# Side-chain swaps in a minibinder against a TPP-binding domain

The starting design is an 80-residue minibinder that lays two helices against a largely helical patch of its target, a thiamine pyrophosphate enzyme N-terminal TPP-binding domain-containing protein.

Target sequence: MSGTALDTRAARALLTGLVDHGFTLATGVPCSLLAGAFTLLEDTGSDPDLAGLRYVPAPREDSAIGIASGAAVAGERAVVLMQNSGLGYSLNVLTSFNLIYDVPVLLVVSWRGHDGNDAVEHDVIGAELLNLLDLFALPHTVLDHADVAGSVTAVLAQMEQHGRCSVLVVREGI

Starting binder: MKKKFTGMRKSEAIEQTESNIVEHVNMLLNALGLFMLVLFGDSFEGSSDDEEKRREKIDEKAEKLAEKIIKKNLDDLAEY

Modelled complex:
């Protein structure tokens, strides 16, 4: 990813894992750490492993939560992909709607700034991401590149156990 | 026991409850509107019986959530 050909293997494992668990919709706002995932999402209709997954880009992260919440109400499974800074836009809808009325959606959140080796604009949110998730009792799993399918299973098990919006955190580019 | 409406008169608590219900039902309707546009888009015209039944099931689920929104807000008011 960092100046070489885009490697989409981890992103493919993530998305096929979601399809295997019955996900039919992906929405979100493109970001660089999730570039492989968004590349695959732009062409799911012609990919036999991903054909059951529809991608709808959103203009902003809170709108993406809205789209995914509508899917959840309709009895479908949807995932929202975003950069960690997008959680700021999302807190109003999550705390005013999803967490109050038990409308759980899955978030895949890239963790910009997690070790400080990123653009300075990511230093604050990067240092506090997990604390923010804990503050609002959002179950979460950090994606293990060596076991992407297991990470998907783990976060979905947390989501089912708690009945809450849950977060798969991505530290390394996919 | 009155933390939900701290500092409010009863009439103000009722107005706030009505406003919350309208706001949160609108959030539900907006979310469904966005999703229904994704699901049924501009090619939905001329839909089959199967698509009509799917829409009806979605409407039933939306009504159940709307009832939950109303109930939670009214239960909070009843404790005031």

The binder's first helix sets hydrophobic side chains, from Met27 to Val38, against a target surface that includes Gly70, Val73 and Phe97. Its second helix reaches target Ala74, Glu76, Tyr101 and Asp102. All structures and binding effects here are computed predictions, not laboratory measurements. Each mutant is made from and compared with the baseline, the best design so far, and swaps always refer to binder residues.

## 1. Met27Asn

Problem: What does the polar swap Met27Asn do?

Solution: Predicted affinity stays about the same, and the swap is not kept. Methionine touches target Val93 and Phe97, whereas asparagine reaches only Phe97. Elsewhere, binder Lys61 gains contact with target Val73 and Gly75.

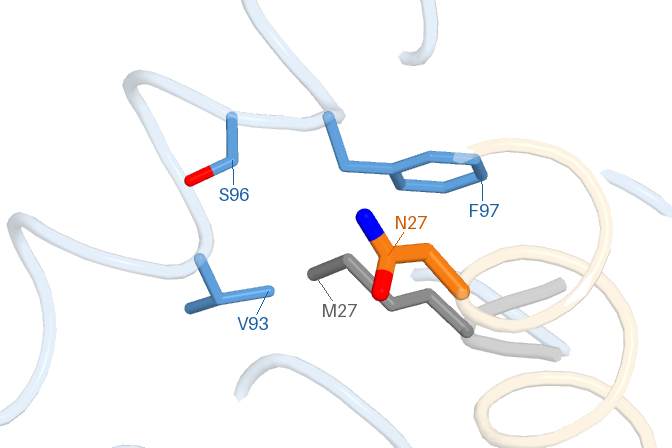
Met27Asn, with the old side chain gray, the new one orange, and target Val93, Ser96 and Phe97 blue. Throughout, dashed lines are the polar contacts of just the one model drawn; only those that persist from model to model count as bonds in the text.

## 2. Phe35Asn and Leu65Gly

Problem: How do Phe35Asn and Leu65Gly fare together?

Solution: The calculation disfavors the pair and cannot place the binder reliably. Phe35 had nestled among target Leu25, Gly70, Ala71, Ala74 and Glu76, and Leu65 against target Val73 and Val103. Lost hydrophobic packing at either site could be responsible.

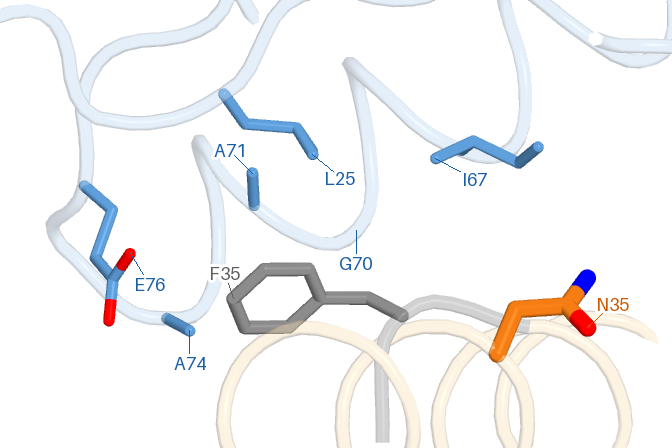
Phe35Asn overlaid on the baseline pose, near target Leu25, Gly70 and Ala74.

## 3. Val38Tyr

Problem: What follows from enlarging a side chain with Val38Tyr?

Solution: The modelled interaction holds steady, so the baseline stands. Tyrosine preserves the backbone hydrogen bond to target Arg54 and the contact with target Val56, while trading packing against target Arg54 for Ile67.

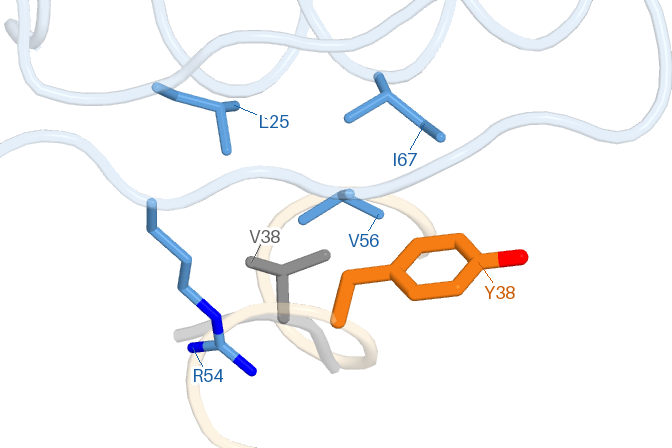
Val38Tyr beside target Arg54, Val56 and Ile67.

## 4. Val38Asp and Ile69Val

Problem: What happens when Val38Asp accompanies Ile69Val?

Solution: Predicted affinity decreases, and the binding arrangement becomes uncertain. A charged aspartate may suit target Val56 poorly, or the shorter valine may cover target Tyr101 less well than isoleucine does. The effects cannot be separated.

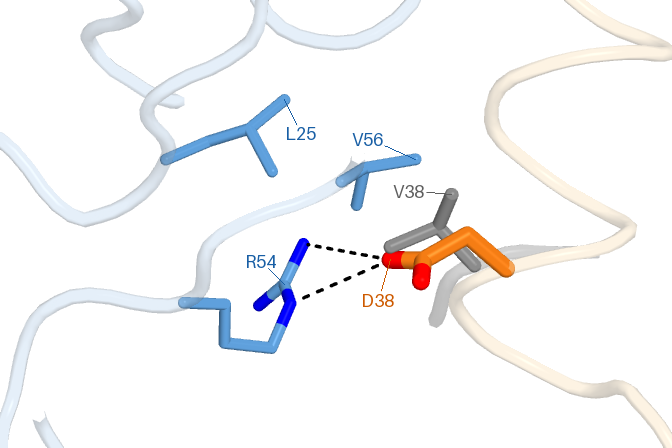
Val38Asp with target Leu25, Arg54 and Val56.

## 5. Lys61Arg and Ile69Ser

Problem: How does a mutant with Lys61Arg and Ile69Ser compare?

Solution: The modelled interaction gets weaker, with no dependable placement. In the baseline, Lys61 rests on target Ala74 and Ile69 on target Tyr101. Arginine preserves the charge while serine gives up hydrophobic surface, making serine the likelier, though unproven, cause.

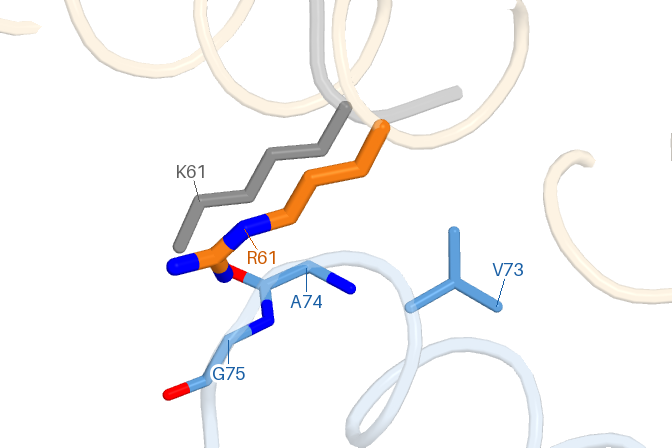
Lys61Arg near target Val73, Ala74 and Gly75.

## 6. Leu32Tyr and Val38Tyr

Problem: What do two tyrosines, Leu32Tyr and Val38Tyr, bring?

Solution: This mutant is disfavored by the calculation, and its position on the target is unclear. Val38Tyr alone is neutral, which points to Leu32Tyr or the combination. Leu32 faces target Gly70 and Val73, where an aromatic ring may not fit.

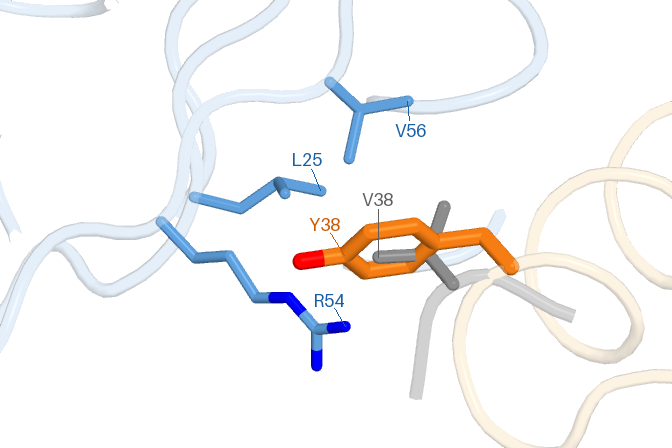
Val38Tyr alongside target Leu25, Arg54 and Val56.

## 7. Met27Leu and Leu39Arg

Problem: What results from combining Met27Leu with Leu39Arg?

Solution: Predicted affinity hardly moves, and neither swap is kept. Leu27 holds target Phe97 but lacks methionine's contact with Val93. Where Leu39 only grazes the target, Arg39 forms a salt bridge with target Glu76 but approaches positively charged target Arg54, so attraction and repulsion may cancel.

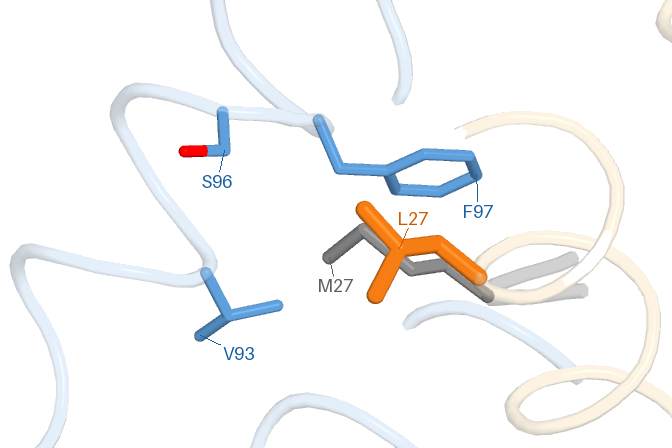
Met27Leu with target Val93, Ser96 and Phe97.

## 8. Ile69Lys

Problem: What is the effect of adding a charge through Ile69Lys?

Solution: The modelled interaction weakens, leaving no trustworthy bound structure. Isoleucine's branched hydrocarbon probably suits the ring of target Tyr101 better than a flexible, charged lysine does. This also fits the paired mutants with valine or serine here.

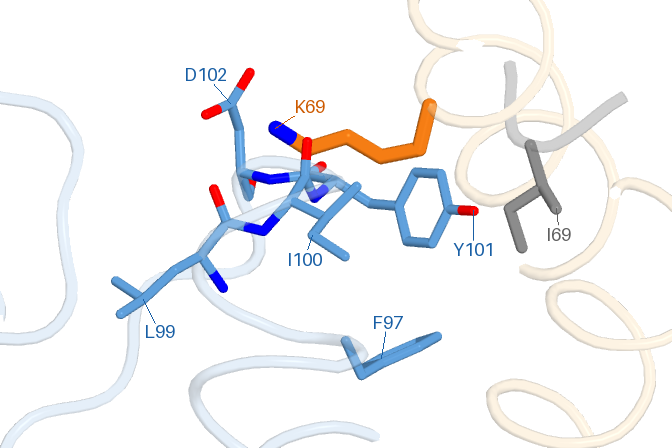
Ile69Lys overlaid on the baseline pose, near target Phe97, Tyr101 and Asp102.

## 9. Met27Leu

Problem: How does Met27Leu behave alone?

Solution: The calculation has no clear preference, so methionine stays. Leucine retains target Phe97 and exchanges target Val93 for Ser96. As with asparagine, the Val93 contact appears dispensable.

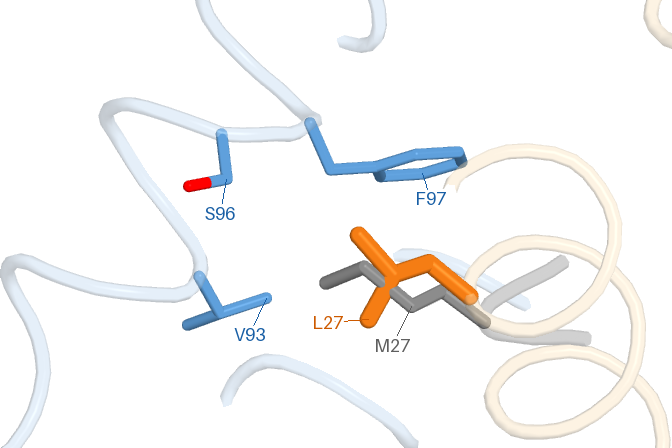
Met27Leu facing target Val93, Ser96 and Phe97.

## 10. Leu32Val

Problem: What does removing one carbon with Leu32Val do?

Solution: Predicted affinity increases greatly, and this mutant becomes the baseline. Valine still touches target Val73 but no longer Gly70. Binder Lys61 gains a hydrogen bond to the backbone of target Ala74, while binder Leu65 and Lys68 lose packing against target Val103 and Tyr101, respectively. A shorter side chain may let the helices settle better, consistent with the result for tyrosine here.

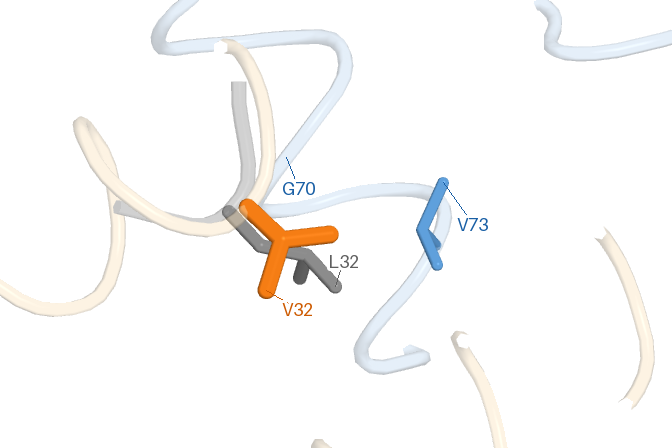
Leu32Val opposite target Gly70 and Val73.

## 11. Phe35Ile

Problem: With Val32 in place, how does Phe35Ile fare?

Solution: The swap is disfavored by the calculation. Isoleucine retains target Gly70, Ala71 and Ala74 but misses Leu25 and Glu76. Binder Met27, Leu28 and Val32 also lose contacts, although the second helix gains some. The ring's reach seems to help seat the first helix.

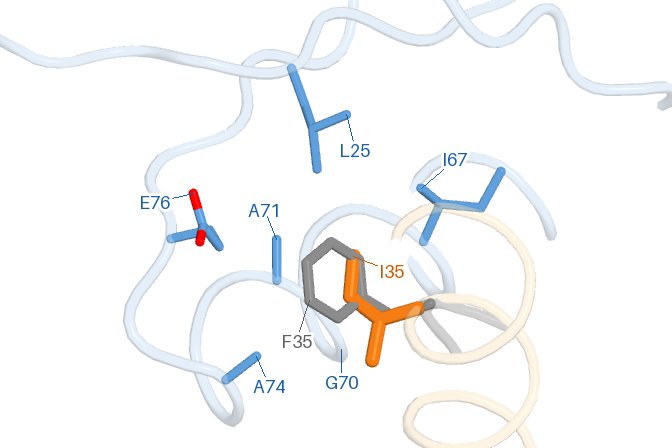
Phe35Ile among target Leu25, Gly70, Ala71, Ala74 and Glu76.

## 12. Ala62Tyr

Problem: What comes of Ala62Tyr in the second helix?

Solution: Predicted affinity decreases. Both side chains merely brush target Val73, which loses contact with binder Val32 and gains it with binder Lys61. The added bulk may disturb the fit, but the contacts give no clear explanation.

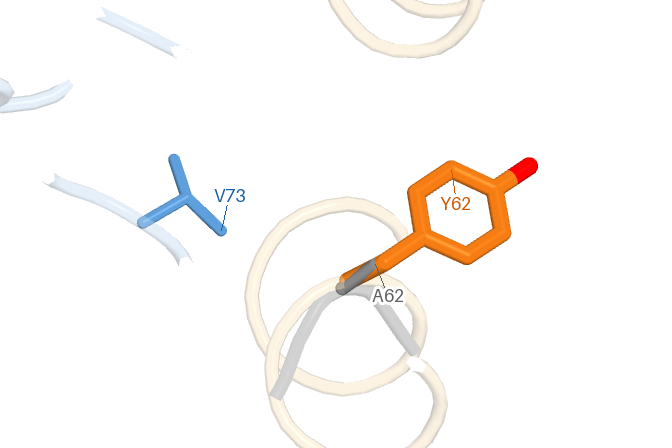
Ala62Tyr near target Val73.

## 13. Ser47Leu and Arg54Tyr

Problem: How does the binder respond to Ser47Leu plus Arg54Tyr?

Solution: The modelled interaction gets stronger, and both swaps join Val32 in the baseline. Binder position 54 exchanges a salt bridge with target Glu76 for a hydrogen bond, and binder Lys61 adds contact with target Val73. Loop position 47 makes no lasting target contact in either form. Neither swap can be credited alone.

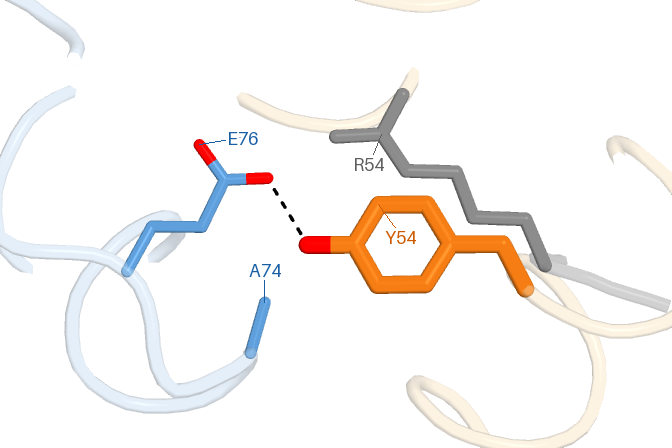
Arg54Tyr with target Ala74 and Glu76.

## 14. Phe35Met

Problem: What happens with the flexible hydrophobic side chain of Phe35Met?

Solution: Predicted affinity decreases sharply. Methionine reaches target Leu25, Gly70 and Ala71 but not Ala74 or Glu76. Binder Lys61 also loses its packing and hydrogen bond to target Ala74. Like isoleucine, methionine apparently covers only part of the surface spanned by the flat ring.

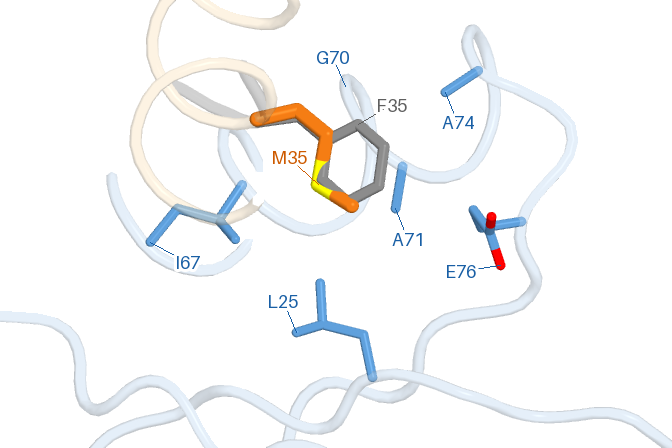
Phe35Met among target Leu25, Gly70, Ala71, Ala74 and Glu76.

## 15. Leu34Ala and Leu37Arg

Problem: What do Leu34Ala and Leu37Arg do together?

Solution: The calculation favors the pair, and both are kept. Ala34 retains leucine's contact with target Ile67 but drops Gly66, while position 37 has no stable target contact before or after. Reduced crowding or a more polar exposed surface might help, but the contacts do not settle the cause.

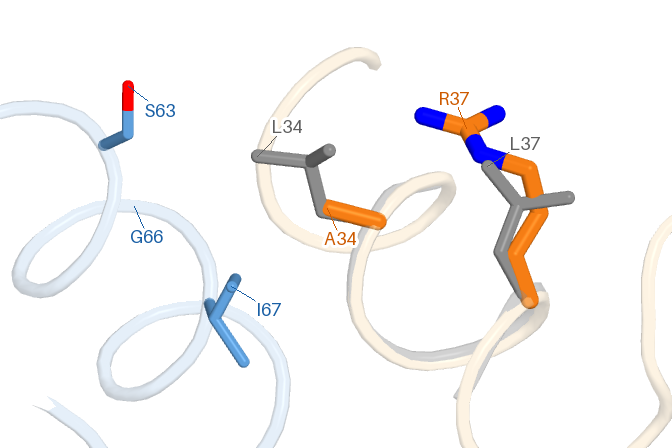
Leu34Ala and Leu37Arg with target Ser63, Gly66 and Ile67.

## The resulting design and the target's preferences

The best design is mutant 15, carrying Leu32Val, Leu34Ala, Leu37Arg, Ser47Leu and Arg54Tyr. Its interface is confidently predicted, and its modelled interaction is far stronger than the starting design's.

Final binder: MKKKFTGMRKSEAIEQTESNIVEHVNMLLNAVGAFMRVLFGDSFEGLSDDEEKYREKIDEKAEKLAEKIIKKNLDDLAEY

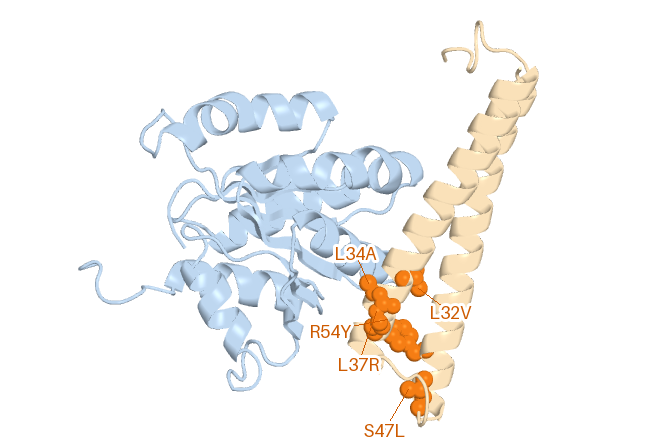
The final complex, with the target pale blue, the binder pale orange and side chains that differ from the start as orange spheres.

The predictions favor a binder with three hydrophobic features: phenylalanine at 35 spanning target Leu25 and the helix around Ala74, compact valine at 32 against target Val73, and isoleucine at 69 against target Tyr101. Around these, binder His24, Lys68 and Asn73, which are never varied, hydrogen-bond to target Tyr101, and binder Lys61 bonds to the backbone of target Ala74. Binder Tyr54 facing target Glu76 and binder Ala34 beside target Ile67 are also favored, though each only as part of a pair.

Binder position 27 tolerates leucine or asparagine, and position 38 accepts tyrosine. The calculations argue against replacing the ring at 35, placing lysine at 69, or adding aromatic bulk at 62 and probably at 32.